# Shaping a nanobody against a fungal cyclin

The target, a cyclin from Mortierellaceae (possibly a single domain of it): MERRHELVLSATQLSSSVILLSLKYIQKLLKNNPKIHGQQGSEFRLFTVSLMLANKFLDDNTFTNKTWSEVTGINVKEINVMEMEFLNQVQFSLFVSEAEYLDWLHSLENWLKQQSQTQGPVQ

The starting binder, a 122-residue nanobody: QVQLAESGGGLVQAGGSLRLSCAASGRTSSIYAMGWFRQAPGKERDFVAGINLSTGTTYYADSVKGRFTITRDNYKNTLYLQMDSLKPEDTAVYYCKGLLPGYGGYIGLDVWGQGTLVTVSS

This is the structural model for those sequences.
């Protein structure tokens, strides 16, 4: 994980639930758009937008796009465009049922347990 | 608790224009973003245009840039798609989609209209 990702997580103090939902949103995006893997420089942008949308759709109190701009150093106009690009790439489908979310958490927890049995705990 | 209804589809000659409407009803103040999608026969549903209702930011598929314009009327809770310079390849069922925060145990809620057919003849 690059230092930029750590700074964003530290500055936003997002719960693990929001972070885990952001990973689910990345899964949705990659399922629909496998070609994205080959694009240079997109990882931090993807990280930023997935967290931003997870924050907006899971939490009661959310950060504005201006705040995301300040935390990430990405211009707010660019943040707004990136958000719409992400929504297009997931076909405006951010729906996750509570059961699906809990199943997603179980899948990640099992993956972490499997890693700790072979390599030790993952942060 | 949000319902979307498309209208304005029909038959038009190539080079012509149509305006599609998507009327939203119910808890419409909670809609975060809206978009237009289309599905041609035998093809997957493709994104056409979208708008973030919080920021006003619009986004268009490359195939429709400069020809299609997405707008909204906040007083009527209606999303529009102005389609100009229509081509036969624009023939499809056009769907409106809304994106809302969750309700009733869901994280996020996707709402689709039932679609309106646009046929562009040569």
């Amino acid at each position: 994980m690059e230092r930029r990702h750590e700074l964003v997580l530290s500055a936003t103090q997002l719960s693990s639930s929001v972070i885990l939902l952001s990973l689910k949103y990345i899964q949705k995006l990659l399922k629909n758009n496998p070609k994205i893997h080959g694009q240079q420089g997109s990882e931090f942008r993807l990280f930023t937008v997935s967290l931003m949308l997870a924050n907006k759709f899971l939490d009661d109190n959310t950060f504005t796009n201006k705040t995301w701009s300040e935390v990430t150093g990405i211009n707010v106009k660019e943040i707004n465009v990136m958000e719409m690009e992400f929504l297009n790439q997931v076909q405006f489908s951010l729906f996750v049922s509570e059961a699906e979310y809990l199943d997603w958490l179980h899948s990640l927890e099992n993956w972490l347990k499997q890693q700790s049995q072979t390599q030790g705990p993952v942060q | 608790q949000v319902q979307l209804a498309e209208s304005g589809g029909g038959l038009v000659q190539a080079g012509g224009s149509l305006r599609l409407s998507c009327a939203a009803s119910g808890r419409t103040s909670s809609i975060y973003a809206m978009g237009w999608f289309r599905q041609a026969p035998g093809k997957e549903r493709d994104f056409v245009a979208g708008i973030n209702l919080s920021t006003g930011t619009t986004y268009y598929a490359d195939s429709v840039k400069g020809r299609f314009t997405i707008t909204r009327d906040n007083y009527k809770n209606t999303l529009y798609l102005q389609m100009d310079s229509l081509k036969p390849e624009d023939t499809a069922v056009y769907y409106c989609k809304g994106l809302l925060p969750g309700y009733g145990g869901y994280i996020g809620l996707d709402v689709w209209g039932q679609g309106t057919l646009v046929t562009v003849s040569s």

Residues are numbered sequentially along each chain, not by an antibody scheme. Nothing here has been tested in a lab: structures and changes in binding all come from a model.

The site combines helical residues of the target, including K56, F57, E83, M84 and L87, with a loop running from Q91 to S97. The binder's CDR1 and CDR2 sit against the helices, its framework F37 and F47 meet the target's F92, and its CDR3 follows the loop. Each step mutates the current lead, the best design so far, and is compared with it.

## 1. What does P101Y do in CDR3?

The binder's P101 only grazes the target's F57. Tyrosine here is predicted to be neutral, so the starting design remains the current lead.

The new ring just brushes the target's K56 and F57. Elsewhere, binder G105 and D110 lose their hydrogen bonds to target E98 and S93, and binder Y106 leaves target S97. The extra bulk appears to find little to grip.

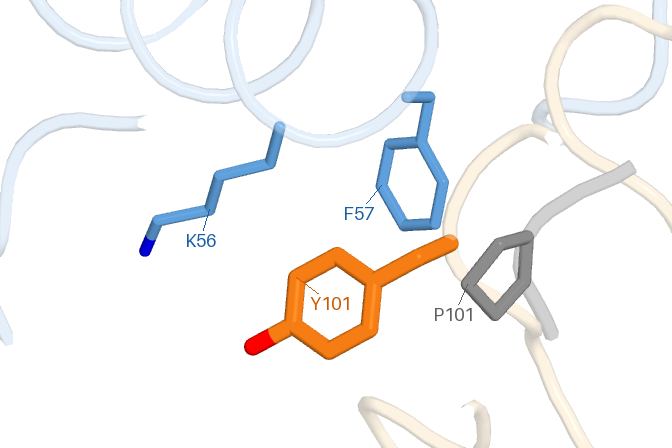
P101Y beside the target's K56 and F57, with the old side chain in gray, the new one in orange and target residues in blue. In every panel, a dashed line is a polar contact in that particular model; the description keeps to bonds found in a majority of the models.

## 2. How do T57G and P101I fare together?

The binder's T57, in CDR2, rests on the target's N80 and M84, while P101 skims target F57. The pair brings a predicted loss and is dropped.

I101 does settle against the target's F57, and binder Y32 gains target L53 and L87. However, G57 keeps only a faint touch on M84, binder Y106 loses target F95 and S97, and the G105 backbone bond goes. Removing threonine's side chain may outweigh the gains, though neither mutation is isolated.

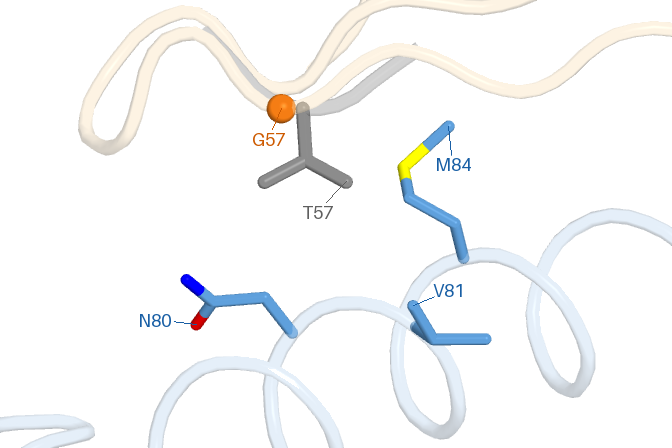
T57G with the target's N80, V81 and M84.

## 3. What happens with N52Y?

In CDR2, N52 hydrogen-bonds to the target's E83 and lies against M84. With tyrosine, predicted affinity is much lower.

The model cannot place this variant reliably, so its contacts are unknown. A long aromatic side chain probably cannot fit where the compact amide reaches E83.

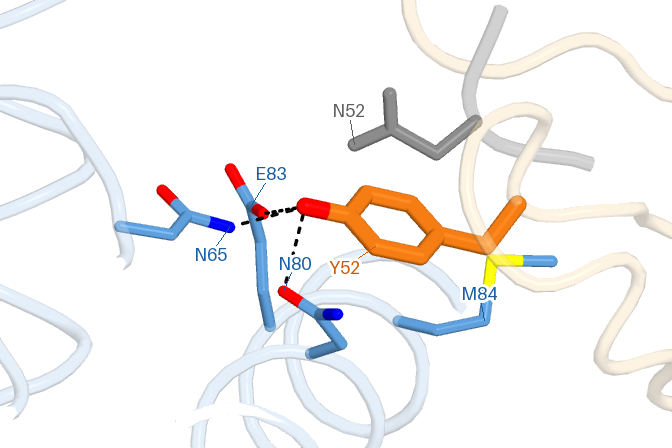
N52Y with the target's N65, N80, E83 and M84.

## 4. Does the shape change of L99I matter?

The CDR3 residue L99 sits among the target's F57, L87 and L94. Isoleucine is predicted to be beneficial, and this design becomes the current lead.

I99 keeps F57 and L87 and trades L94 for F92. Both side chains are hydrophobic and equal in size, so the likely difference is fit: isoleucine branches nearer the backbone, which may suit this patch.

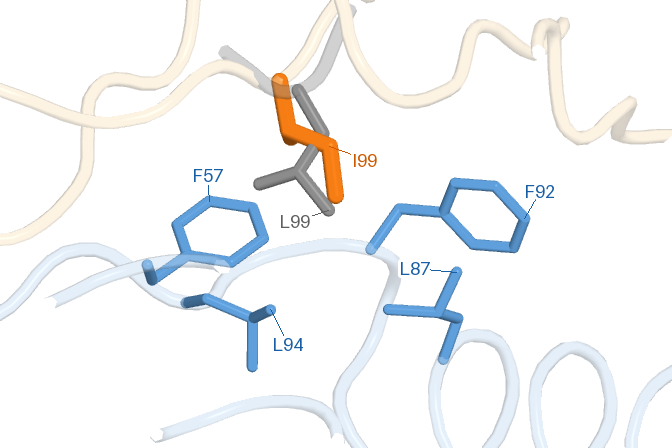
L99I among the target's F57, L87, F92 and L94.

## 5. What comes of Y32F with G108A?

Y32, in CDR1, contacts the target's L53, K56, F57 and E83 and hydrogen-bonds to E83. G108, in CDR3, lightly touches target F57 and L94 to V96. The combination is predicted to be deleterious and is not kept.

F32 retains the ring contacts but has no hydroxyl to bond with E83. A108 presses against F57 and L94, while binder A33 loses target F92. The missing hydrogen bond is a plausible cause, but alanine could also strain the loop.

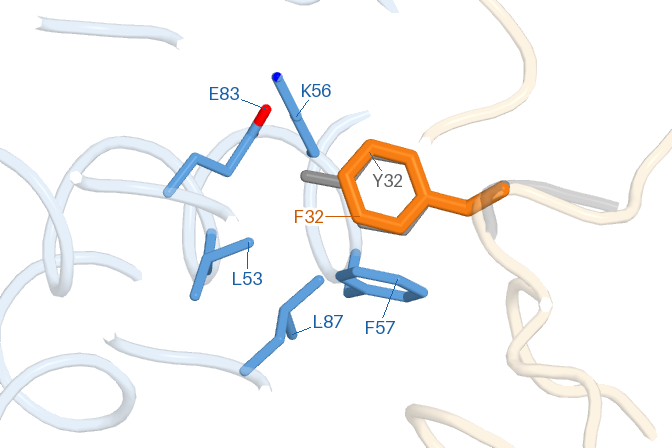
Y32F with the target's L53, K56, F57, E83 and L87.

## 6. What is the effect of G50R?

G50, in CDR2, makes only slight contact with the target's M84 and F92. Arginine gives a large predicted loss.

No dependable binding pose emerges. Glycine's sparse contacts need not mean spare room, and a long, charged side chain would probably crowd these hydrophobic neighbours.

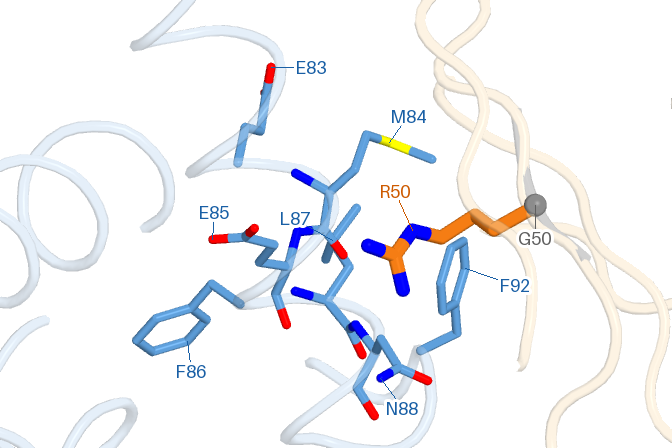
G50R, with the variant laid onto the earlier design's pose, near target residues including M84, L87, N88 and F92.

## 7. How does Y106D affect the interface?

The binder's Y106, in CDR3, lies across the target's F95 and S97. Predicted affinity is higher with aspartate, which joins I99 in the current lead.

D106 still contacts F95 and adds a hydrogen bond to the backbone of target E98. That residue sits where the loop gives way to a helix, and the exposed backbone NH groups at a helix's start often welcome a carboxylate. This may explain why a small acid outperforms the ring.

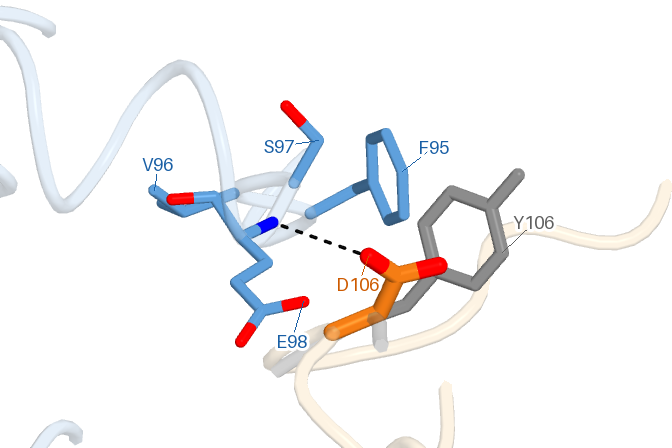
Y106D beside the target's F95, V96, S97 and E98.

## 8. What about G50P?

The binder's G50 still just skirts the target's M84 and F92. Proline is predicted to be deleterious, though less severely than arginine, and glycine stays.

P50 contacts F92, but binder F47 loses that same residue and binder Y32 loses target L53. Both substitutions suggest a tight spot where added bulk disturbs the neighbours, and proline may also distort the backbone.

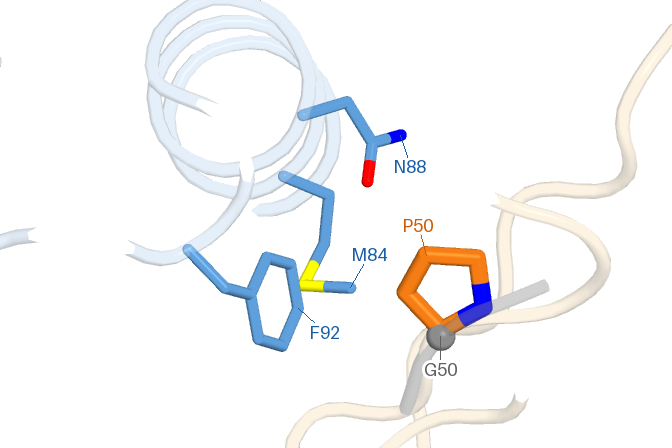
G50P with the target's M84, N88 and F92.

## 9. How does I99M compare?

In the current lead, I99 nestles against the target's L87 and F92. Methionine brings a steep predicted loss.

The model finds no trustworthy arrangement for the complex. Hydrophobicity alone is evidently not enough, and a longer, unbranched, flexible chain may fill this space poorly.

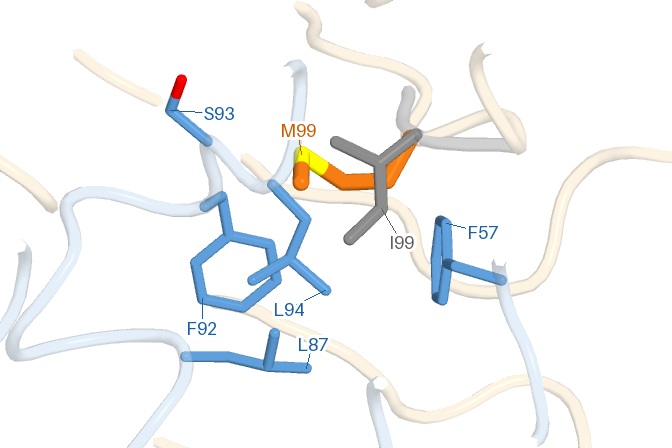
I99M, with the variant laid onto the earlier design's pose, near the target's F57, L87, F92, S93 and L94.

## 10. And I99G?

This mutation removes the side chain that meets the target's L87 and F92. Predicted affinity is far lower, and isoleucine is retained.

Here too the pose is too uncertain to read. Glycine would probably leave a hollow in the hydrophobic contact and loosen CDR3. Together with methionine, it points to a need for a compact, branched side chain.

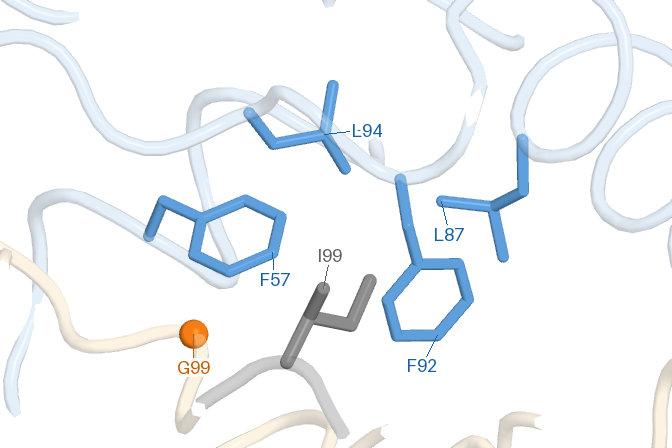
I99G with the target's F57, L87, F92 and L94.

## 11. What follows from L100I and D106W?

The binder's L100 is at the fringe of target F57, while D106 contacts target F95 and bonds to the E98 backbone. The pair is predicted to be strongly deleterious and is discarded.

I100 stays marginal, and W106 gives up aspartate's contacts to graze the target's F57 and L58. Binder I107 loses target L21, F57 and L58. Binder P101, L109 and D110 gain contacts with target F57, F95 and L94 respectively. CDR3 seems to have shifted at the expense of I107, perhaps because of tryptophan's bulk, though L100I may contribute.

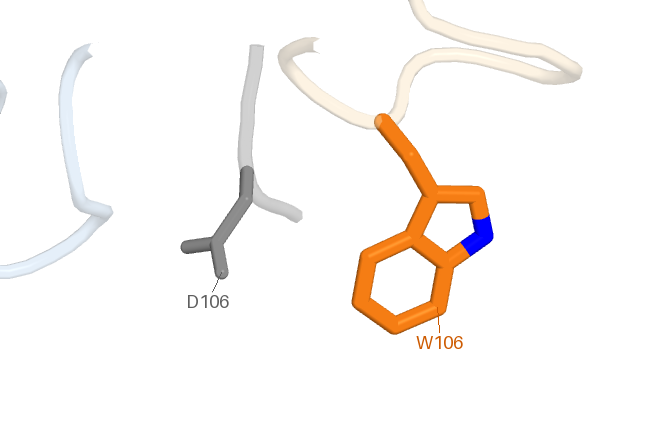
D106W, with the old binder laid onto the new pose and no target residue close enough to be drawn.

## 12. What does P101Y do alongside L109E?

Both positions are peripheral: binder P101 brushes target F57, and binder L109 brushes target F95. The result is a predicted gain, and both mutations enter the current lead.

Y101 now lies against F57, while E109 remains at the edge of F95. Binder I107 gains side-chain contact with target V96, although binder Y32 and A33 lose target K56 and F92. Aromatic packing may help, as may a charged residue at a probably exposed position. P101Y alone was neutral in an earlier design, so the credit cannot be assigned to either mutation.

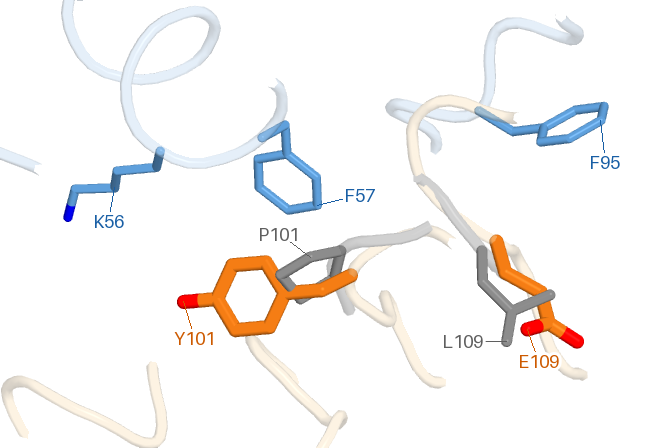
P101Y and L109E with the target's K56, F57 and F95.

## 13. What changes with Y59H?

Y59, in CDR2, spans the target's M84, E85 and N88. Histidine is predicted to be neutral, so the current lead keeps tyrosine.

The smaller ring holds M84 and N88 but no longer reaches E85, suggesting that the E85 contact adds little.

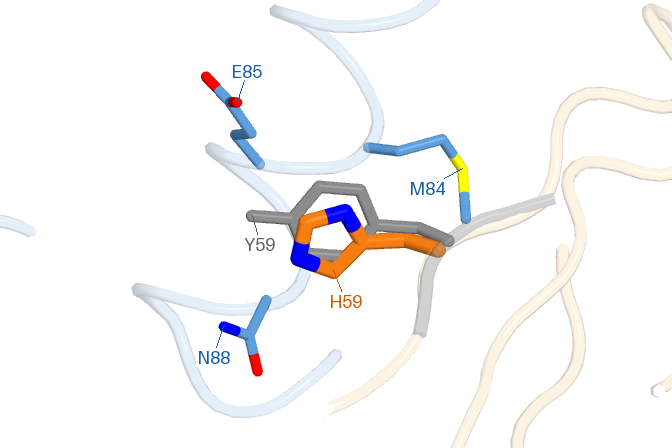
Y59H with the target's M84, E85 and N88.

## 14. How does T55I pair with L100K?

The binder's T55, in CDR2, leans on the target's N80, and L100 has only a glancing contact with target F57. Predicted affinity falls sharply, and neither mutation is kept.

The new residues touch the same partners, but their surroundings change. Binder N52 loses its bond to target E83, binder T57 leaves target N80, and binder Y32 leaves target F57. Binder G102 and G108 form backbone bonds with target K56 and F57, and A33 regains target F92, evidently without compensating. Isoleucine may unsettle the polar CDR2 contacts, or lysine may reshape CDR3.

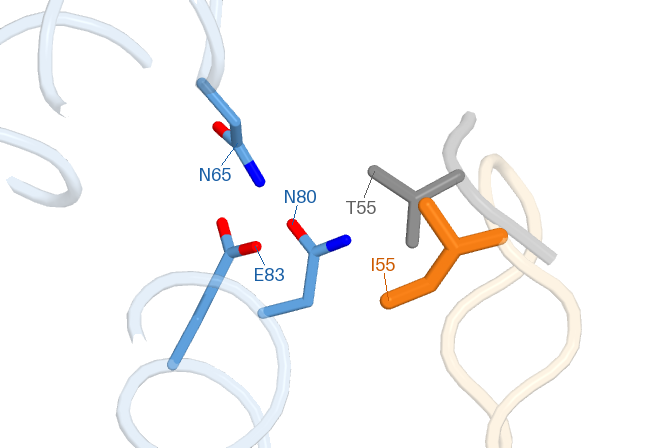
T55I with the target's N65, N80 and E83.

## 15. What results from I99L with G104R?

The binder's I99 now contacts the target's F57, L87, F92 and L94, while G104, in CDR3, hardly reaches target E98. Predicted affinity is about the same, and the current lead stands.

L99 loses F92, and R104 stays marginal to E98, with no evident salt bridge. Binder Y32 and A33 regain target K56 and F92, while binder I107 loses its packing with target V96. Arginine may offset the return to leucine, or isoleucine's advantage may be smaller in this design. The contacts do not settle which.

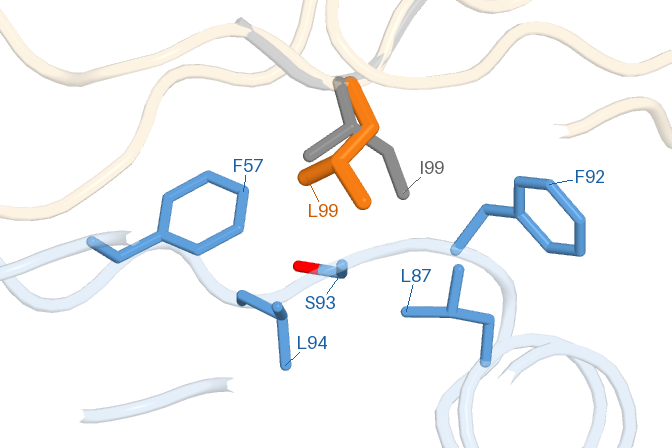
I99L with the target's F57, L87, F92, S93 and L94.

## What does this target want from a binder?

The best design overall carries L99I, P101Y, Y106D and L109E, all in CDR3. Its predicted affinity is far higher than at the start, and its interface is modelled with confidence.

Its sequence is: QVQLAESGGGLVQAGGSLRLSCAASGRTSSIYAMGWFRQAPGKERDFVAGINLSTGTTYYADSVKGRFTITRDNYKNTLYLQMDSLKPEDTAVYYCKGILYGYGGDIGEDVWGQGTLVTVSS

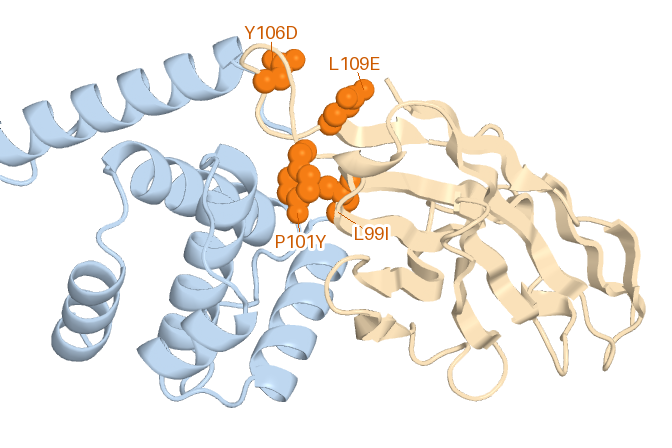
The final complex, with the target in pale blue, the binder in pale orange and the side chains that differ from the start as orange spheres.

The predictions favor a branched hydrophobic residue at binder position 99, with isoleucine reaching the target's F57, L87, F92 and L94. Binder I107 covers target L21, F57, L58, V96 and Y101, while binder F37 and F47 flank target F92. Those binder residues are never mutated, so only their contacts argue for them. The same holds for binder K97 and D110, which hydrogen-bond to the target's loop.

At the polar edges, the predictions favor aspartate at binder position 106 for the target's E98 backbone, and keeping binder Y32 and N52 to bond with target E83. Binder Y101 and E109 are favored as a pair, and position 59 accepts tyrosine or histidine.

They disfavor arginine or proline in place of binder G50, a large ring at 52, and methionine or glycine at 99. Tryptophan at 106 and changes to binder T55, T57, L100 or G108 also call for caution, although each appears only in a pair with a predicted loss.